Changing an antibody against a SnoaL-like domain-containing protein

Target sequence: MTVTTTAAEVEFGLLYAEVQQFYSRQMQLFDSFEAEPWAQTFTEDAVFDVPTLPAPVVGRAALASNVRRNAEVHAGSGELLRHWLGMLDARQQSDGTVHTRSYALVYLTPRGGEPRVHRVCVMEDVLVPAPGGWQVAHRLVTRDDLP

Starting antibody Fv, numbered sequentially along each chain: VH: QVQLQQSDAELVKPGASVKISCKASGYTFAVSTMHWAKQKPEQGLEWIGYIFPYSGKSKYNEKFKGKATLTADKSSSTAYMQLNSLTSEDSAVYFCKRFTFKHWGQGTTLTVSS VL: DIQMTQSPASLSVSVGETVTITCRASENIYDNLAWYQQKQGKSPQLLVYAADKLADGVPSRFSGSGSGTQYSLKINSLQSEDFGSYYCQHNFYAPFTFGGGTRLEIK

Backbone model:
Amino acid sequence: MTVTTTAAEVEFGLLYAEVQQFYSRQMQLFDSFEAEPWAQTFTEDAVFDVPTLPAPVVGRAALASNVRRNAEVHAGSGELLRHWLGMLDARQQSDGTVHTRSYALVYLTPRGGEPRVHRVCVMEDVLVPAPGGWQVAHRLVTRDDLP
Amino acid sequence: QVQLQQSDAELVKPGASVKISCKASGYTFAVSTMHWAKQKPEQGLEWIGYIFPYSGKSKYNEKFKGKATLTADKSSSTAYMQLNSLTSEDSAVYFCKRFTFKHWGQGTTLTVSS
Amino acid sequence: DIQMTQSPASLSVSVGETVTITCRASENIYDNLAWYQQKQGKSPQLLVYAADKLADGVPSRFSGSGSGTQYSLKINSLQSEDFGSYYCQHNFYAPFTFGGGTRLEIK
């Protein structure tokens, strides 16, 4: 049996690398509380949906505001968070969007202490093409620690 | 360019239902929330709710729960608002709009009259 | 729920005057506030978004300001085409409520 790489497989490989790079940058922005650059990785009308919350966050401006609020709450804690995204499954759609499913591991490290797993999440996104790459139009996050 | 085209004015009897449509073009309808607002001549604007066509999920102003039902058809890029058990208090102009500000439908006048 | 209190409800003013309309939110909305102008029989038109950003094509005599719970729309050197109704709306989290409106009339 001979393994042959088709043009379609090369195109998928490039797409996968682009999506992975997009998420790597996005998570680093989030961990650094860079609210406006992080929010720019979402569409203007984006919906960030956690089904256990009373309402999803709607719109880029509200996303940025929520990151700024979280930064204020987090500032006194002395703890560092790292969002580690992995197990990425990316599926291109005929309309040009990419549907993704991945695991987000959130590590928390107290100052001077040992890192530990803070949250385990499943993240499901709809990505749309944008100048310079991708933007998230919809994010659904499921947290393993919620009932 | 983005356009939101609403259905024509309606004249209906009390107790009936009506379904107002909002056909969208010029953007990715499926992954953008569509919002609805009510305006009576002397009461200003009231936010009714939104529909997110991708998931089919809606969020309503509590005042309009049970009165309004929001739906969307992704294949036709059309959002709908159904209003039930109509009374004269439902006579108003109804607008669809995108979340992000600039794009409002032209409005649909609903008159509930015996 | 976030409530928006807009004042005044109406104003009678002359062309050339400066007008200020205010909106107070019941809690911090982090500059997630829009201002609309509505002419009789027309759909609302966006003037200002994100509290202080002027929409494309809006004359520079309009400006938005504020933060936290207190926001203002200012119209310098009022023109005849500026008469009509004005509304604020927050877009922080649902319900996305409007202010009660301000009718701007010729004195």
């Amino acid at each position: 049996m001979t393994v042959t790489t088709t043009a379609a497989e090369v195109e998928f490989g490039l797409l996968y690398a682009e999506v992975q790079q997009f998420y790597s940058r996005q998570m680093q922005l989030f961990d650094s509380f860079e609210a406006e650059p992080w929010a720019q990785t979402f569409t203007e009308d984006a919906v960030f949906d956690v089904p256990t919350l009373p309402a999803p966050v709607v719109g880029r401006a509200a996303l940025a505001s929520n990151v700024r609020r979280n930064a204020e709450v987090h500032a006194g804690s002395g703890e560092l968070l790292r969002h580690w995204l992995g197990m990425l499954d990316a599926r291109q759609q005929s309309d040009g969007t990419v549907h993704t499913r991945s695991y987000a591991l959130v590590y928390l490290t107290p100052r001077g202490g040992e890192p530990r797993v803070h949250r385990v999440c499943v993240m499901e996104d709809v990505l749309v093409p944008a100048p310079g790459g991708w933007q998230v139009a919809h994010r659904l996050v499921t947290r393993d620690d919620l009932p | 360019q983005v356009q939101l085209q609403q259905s024509d004015a309606e004249l209906v009897k009390p107790g009936a239902s009506v379904k107002i449509s909002c056909k969208a073009s010029g953007y990715t309808f499926a992954v953008s929330t569509m919002h609805w607002a009510k305006q009576k001549p002397e009461q200003g604007l009231e936010w009714i709710g939104y529909i997110f066509p991708y998931s089919g999920k809606s969020k309503y102003n509590e005042k309009f729960k049970g009165k309004a039902t929001l739906t969307a058809d992704k294949s036709s890029s059309t959002a709908y608002m159904q209003l039930n058990s109509l009374t004269s208090e439902d006579s108003a102009v109804y607008f669809c709009k995108r979340f992000t500000f600039k794009h409002w439908g032209q409005g649909t006048t609903l008159t509930v009259s015996s | 729920d976030i409530q928006m209190t807009q004042s005044p409800a109406s104003l009678s003013v002359s062309v050339g005057e400066t007008v200020t309309i205010t909106c107070r939110a019941s809690e911090n909305i982090y500059d997630n506030l829009a201002w609309y102008q509505q002419k009789q029989g027309k759909s609302p038109q966006l003037l200002v978004y994100a509290a202080d950003k002027l929409a494309d094509g809006v004359p520079s005599r309009f400006s938005g300001s504020g933060s936290g719970t207190q926001y203002s729309l200012k119209i310098n050197s009022l023109q005849s085409e500026d008469f009509g109704s004005y509304y604020c709306q927050h877009n922080f989290y649902a319900p996305f409520t409007f202010g009660g409106g301000t009718r701007l009339e010729i004195k």

All structures and outcomes here are model predictions, and experiments might show otherwise.

1. Is heavy Ser55 to Leu predicted to be good or bad for binding? Very good. In CDR-H2, serine makes no lasting contact, whereas leucine settles against Val126 and His138 on the target's strands. Nearby contacts shift, and heavy Lys57 loses its salt bridge to target Asp49, but covering this partly hydrophobic patch probably outweighs that. This mutant becomes the incumbent, on which further changes are made.

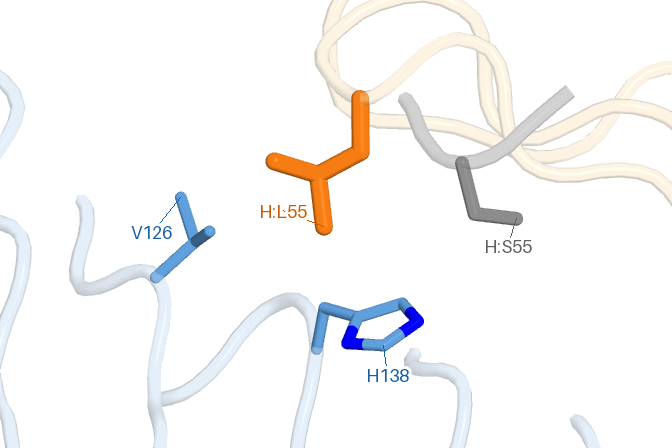
Heavy Ser55 to Leu beside target Val126 and His138, with the old side chain gray, the new one orange and target residues blue. Only one of the repeated predictions is pictured each time, with dashes for its possible hydrogen bonds; the description keeps to bonds found in a majority of the models.

2. If we swap in heavy Leu55 to Tyr, does the modelled antibody hold the target any differently? Yes, less well. Tyrosine touches the same target Val126 and His138, while heavy Tyr50 loses contact with target Val47. The large polar ring may fit this patch less comfortably. Leucine stays.

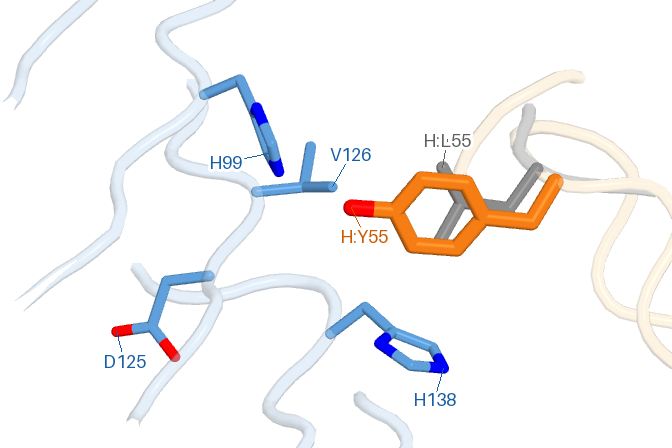
Heavy Leu55 to Tyr, with target His99, Val126 and His138.

3. Assume light Ala94 to Trp is introduced. Is binding predicted to drop? Yes. This CDR-L3 alanine forms a backbone-to-backbone hydrogen bond with Pro56 in a target loop. Tryptophan lies against target Ala55 and Pro56 but forfeits that bond, perhaps because its bulk pushes the backbones apart. Alanine stays.

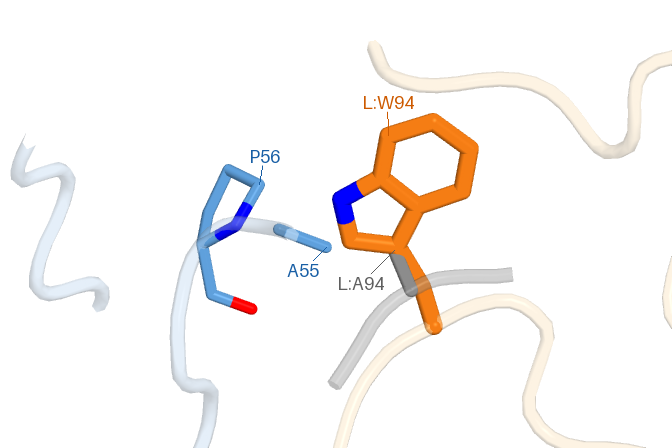
Light Ala94 to Trp, with target Ala55 and Pro56.

4. Is light Asn32 to Arg good or bad for predicted binding? Bad. In CDR-L1, asparagine sits against a target helix, hydrogen bonding to Ser65 and the backbone of Ala62. Arginine touches target Ala61, Ala62 and Ser65 without either bond, and several heavy-chain contacts rearrange. It is probably too long for so close an approach, and the incumbent stands.

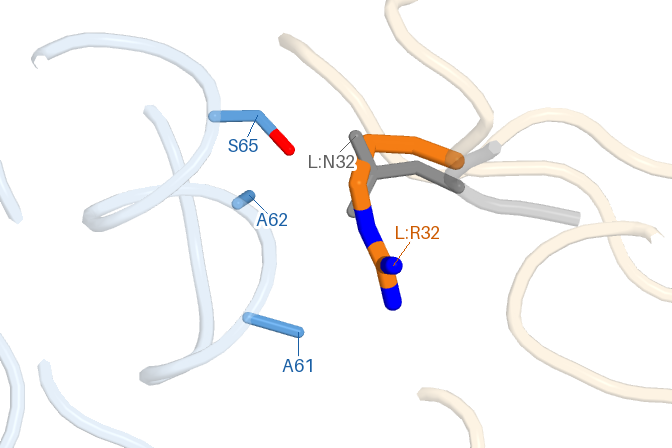
Light Asn32 to Arg, with target Ala61, Ala62 and Ser65.

5. With heavy Leu55 to Asn, is the antibody expected to grip differently? Yes, far more weakly. Asparagine only grazes target Asp49 and His138 and gives up leucine's contact with target Val126. Like the original serine, it seems too short and polar to cover the patch. Leucine is kept.

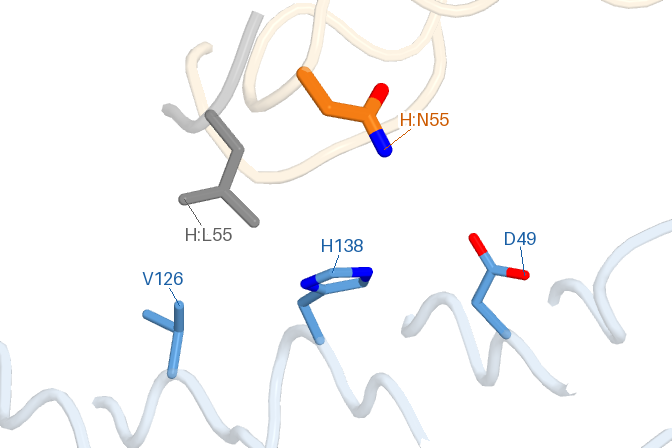
Heavy Leu55 to Asn, with target Asp49, Val126 and His138.

6. Suppose we change heavy Thr33 to Tyr. Is binding predicted to fall? Yes, sharply. This CDR-H1 threonine just brushes target Asp45, Val47 and Val58. With tyrosine, the complex cannot be placed reliably, so its contacts offer no explanation, though a ring may simply lack room here. Threonine stays.

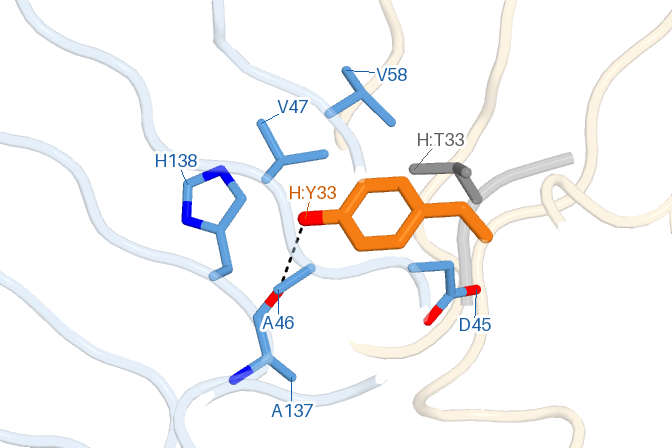
Heavy Thr33 to Tyr, with target Asp45, Val47 and Val58.

7. Good or bad for modelled binding: light Asn32 to Phe? Very bad. Phenylalanine's side chain cannot reproduce asparagine's hydrogen bonds to target Ala62 and Ser65, and no dependable structure emerges. Taken with arginine, this suggests that the helix leaves little space for large residues. The incumbent is unchanged.

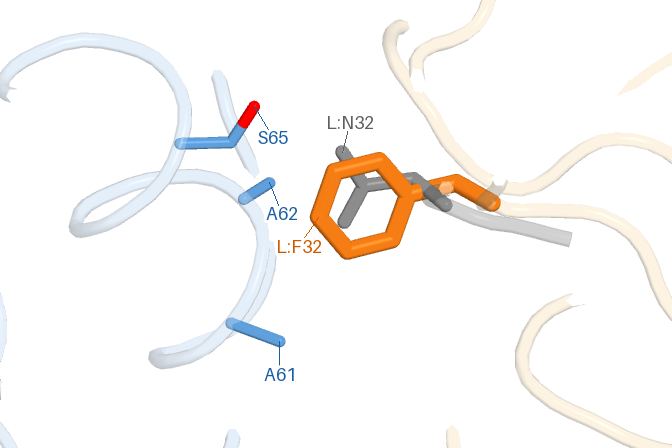
Light Asn32 to Phe, with target Ala61, Ala62 and Ser65.

8. If we combine light Ala94 to Arg with light Phe96 to Tyr, does the predicted hold change? Yes, it weakens greatly. Arginine, like tryptophan, touches target Ala55 and Pro56 but loses the backbone bond. Tyrosine, also in CDR-L3, keeps phenylalanine's contact with target Val58. A new salt bridge from heavy Lys59 to target Asp49 does not rescue the mutant. The lost bond is a plausible cause, but neither change can be blamed alone, and neither is kept.

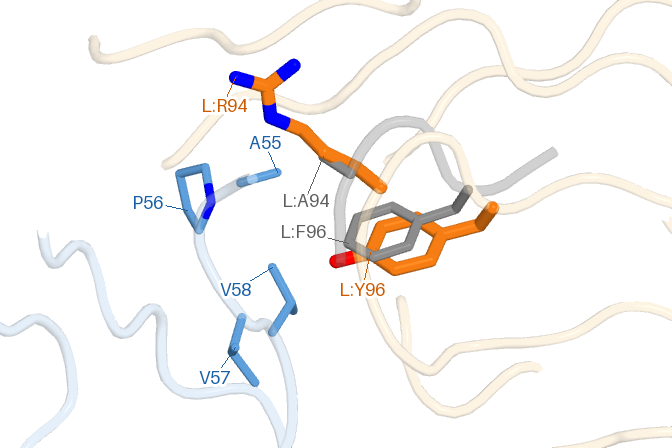
Light Ala94 to Arg and light Phe96 to Tyr, with target Ala55, Pro56 and Val58.

9. Assume heavy Val31 to Thr is made. Is binding predicted to drop? No, it is predicted to rise. Both similarly shaped CDR-H1 residues rest on target Val128 and Ala137, and the mutant even loses the salt bridge from heavy Arg98 to target Asp45. The contacts do not explain the gain. This mutant is the new incumbent.

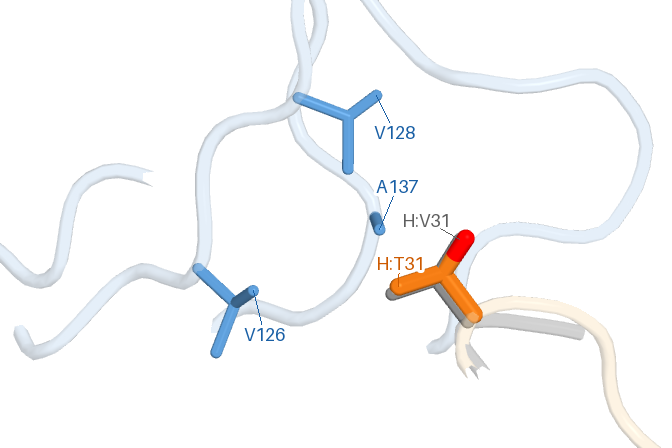
Heavy Val31 to Thr, with target Val128 and Ala137.

10. Are heavy Tyr54 to Glu and heavy Thr100 to Ser, together, good or bad for predicted binding? Good. In CDR-H2, glutamate preserves tyrosine's hydrogen bonds to target Thr97 and His99 and its packing on His99 and Val126, though it brings negative charge near target Asp95. In CDR-H3, serine gives up threonine's faint contact with target Glu44. Heavy Phe52 now reaches target Val126, while heavy Thr31 leaves target Ala137. A slimmer hydrogen-bond acceptor may let CDR-H2 settle better, but the credit cannot be divided. Both changes join the incumbent.

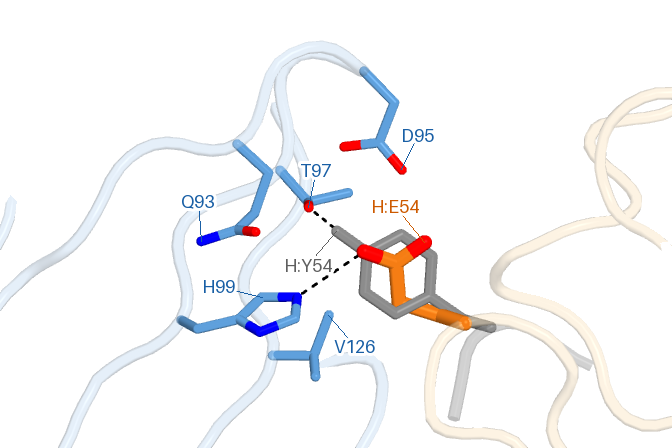
Heavy Tyr54 to Glu, with target Asp95, Thr97, His99 and Val126.

11. Swap in light Tyr93 to Trp: does the modelled antibody hold on any differently? Not really. The CDR-L3 tyrosine lies on target Pro54 and Ala55. Tryptophan keeps the former, reaches target Arg69 and hydrogen bonds to target Asn66, while light Phe92 loses target Ala62. Gains and losses apparently cancel, and tyrosine stays.

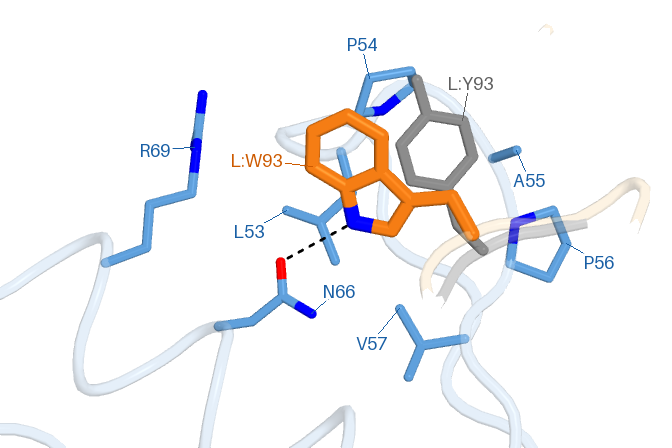
Light Tyr93 to Trp, with target Pro54, Ala55, Asn66 and Arg69.

12. Suppose heavy Tyr50 to Glu and light Ala94 to Val arrive together. Is binding predicted to drop? No, it should stay about level. In CDR-H2, glutamate loses most of tyrosine's packing on target Val47 and Val58. Valine keeps the backbone bond to target Pro56 and adds side-chain contact there. Heavy Lys59 also pairs with target Asp49, and light Tyr93 gains target Val57 and Asn66. These gains may mask a cost of losing the ring. Neither change is adopted.

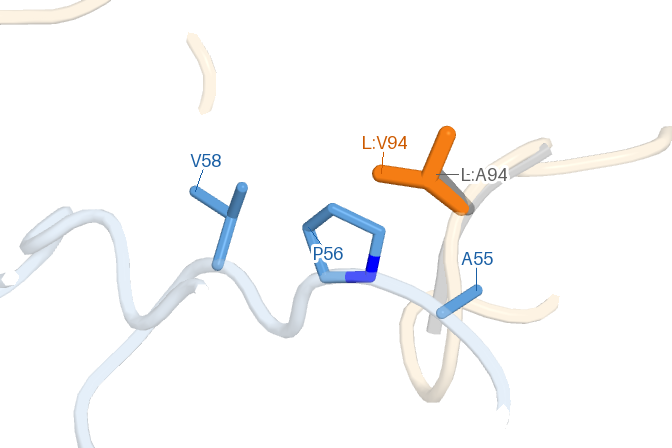
Light Ala94 to Val, with target Ala55, Pro56 and Val58.

13. Good or bad for computed binding: light Tyr30 to His? Neither. Both CDR-L1 rings lie against target Ser65 and Arg69, and both residues bond to Ser65 through their backbone. The smaller ring appears sufficient, but the incumbent keeps tyrosine.

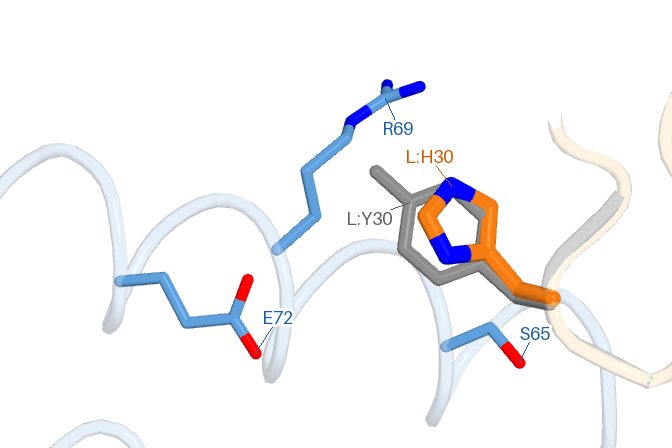
Light Tyr30 to His, with target Ser65, Arg69 and Glu72.

14. With heavy Thr31 to Ile, is the predicted hold any different? It is much the same. Isoleucine keeps threonine's contact with target Val128 and regains target Ala137, but heavy Thr33 loses the hydrogen bonds it now makes to target Asp45. The extra packing may merely offset that loss. Threonine stays.

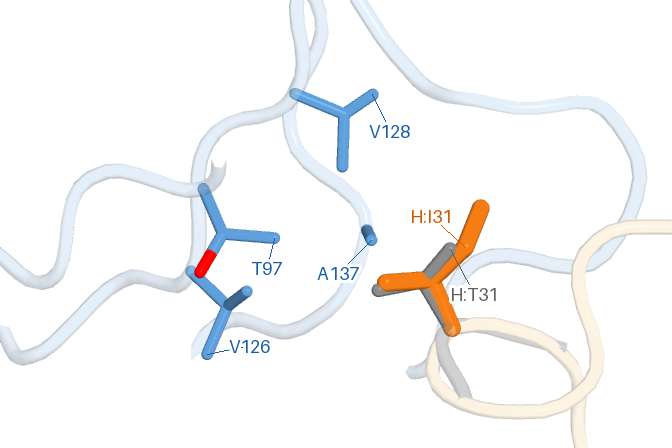
Heavy Thr31 to Ile, with target Val128 and Ala137.

15. Assume light Asn32 to Val is introduced. Is binding predicted to fall? No, it stays roughly level. Valine loses both of asparagine's hydrogen bonds but nestles against target Ala61 and Ala62. Since arginine and phenylalanine fare worse, compact size seems to matter more here than those bonds. Asparagine is retained.

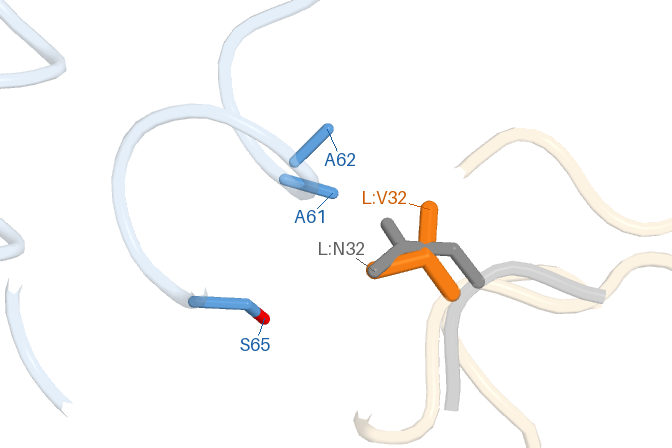
Light Asn32 to Val, with target Ala61, Ala62 and Ser65.

16. Are heavy Phe52 to Asn and heavy Glu54 to Leu, together, good or bad for predicted binding? Very bad. Phenylalanine spans target Val126, Ala137 and His138, whereas asparagine only skims Val47 and His138. Leucine still touches target Val126 but lacks glutamate's hydrogen bonds to target Thr97 and His99. Either loss could be responsible, and removing the charge near target Asp95 does not compensate. The incumbent stands.

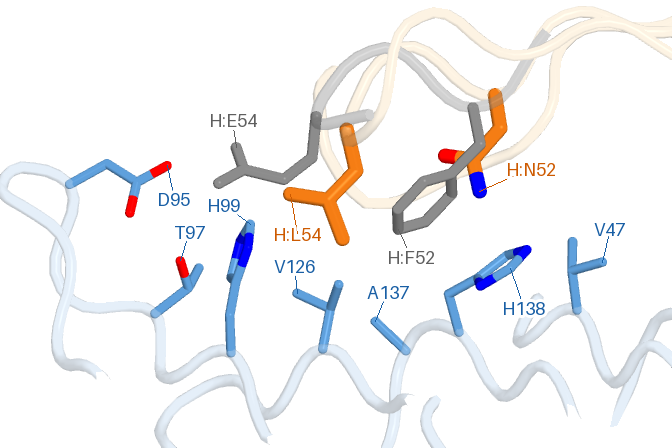
Heavy Phe52 to Asn and heavy Glu54 to Leu, with target Thr97, His99, Val126, Ala137 and His138.

The best design is mutant 10, carrying heavy Val31 to Thr, Tyr54 to Glu, Ser55 to Leu and Thr100 to Ser. Its interface is confidently modelled, and it is predicted to bind far better than the starting antibody.

Final sequences: VH: QVQLQQSDAELVKPGASVKISCKASGYTFATSTMHWAKQKPEQGLEWIGYIFPELGKSKYNEKFKGKATLTADKSSSTAYMQLNSLTSEDSAVYFCKRFSFKHWGQGTTLTVSS VL: DIQMTQSPASLSVSVGETVTITCRASENIYDNLAWYQQKQGKSPQLLVYAADKLADGVPSRFSGSGSGTQYSLKINSLQSEDFGSYYCQHNFYAPFTFGGGTRLEIK

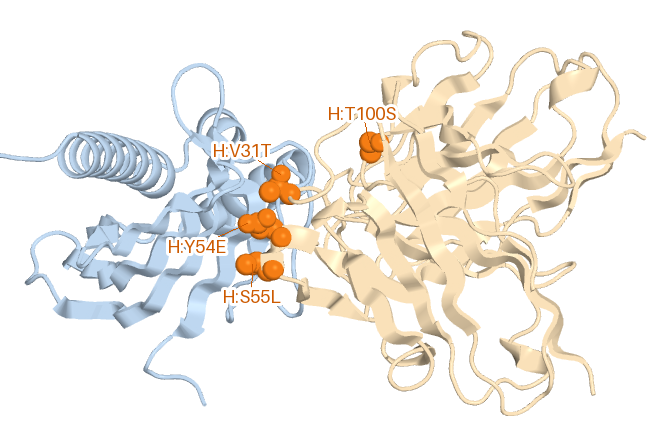
The whole final complex, with the target pale blue, the antibody pale orange and the side chains that differ from the start as orange spheres.

On the target's strands, the predictions most clearly favor leucine at heavy 55, covering target Val126 and His138, over short polar residues or tyrosine. They also appear to favor a ring at heavy 52 and a hydrogen-bonding partner for target Thr97 and His99 at heavy 54, though those two are only removed together. At heavy 31, threonine suits target Val128, and isoleucine does about as well.

Along the target's loops and helix, the predictions favor small residues at the close approaches: threonine at heavy 33 by target Asp45, asparagine or valine at light 32 by target Ala62, and alanine or perhaps valine at light 94, preserving the backbone bond to target Pro56. Bulky side chains are best avoided at all three. Rings at heavy 50, heavy 99 and light 96 surround target Val58, though their individual worth is untested, while light 30 and 93 each tolerate an alternative ring.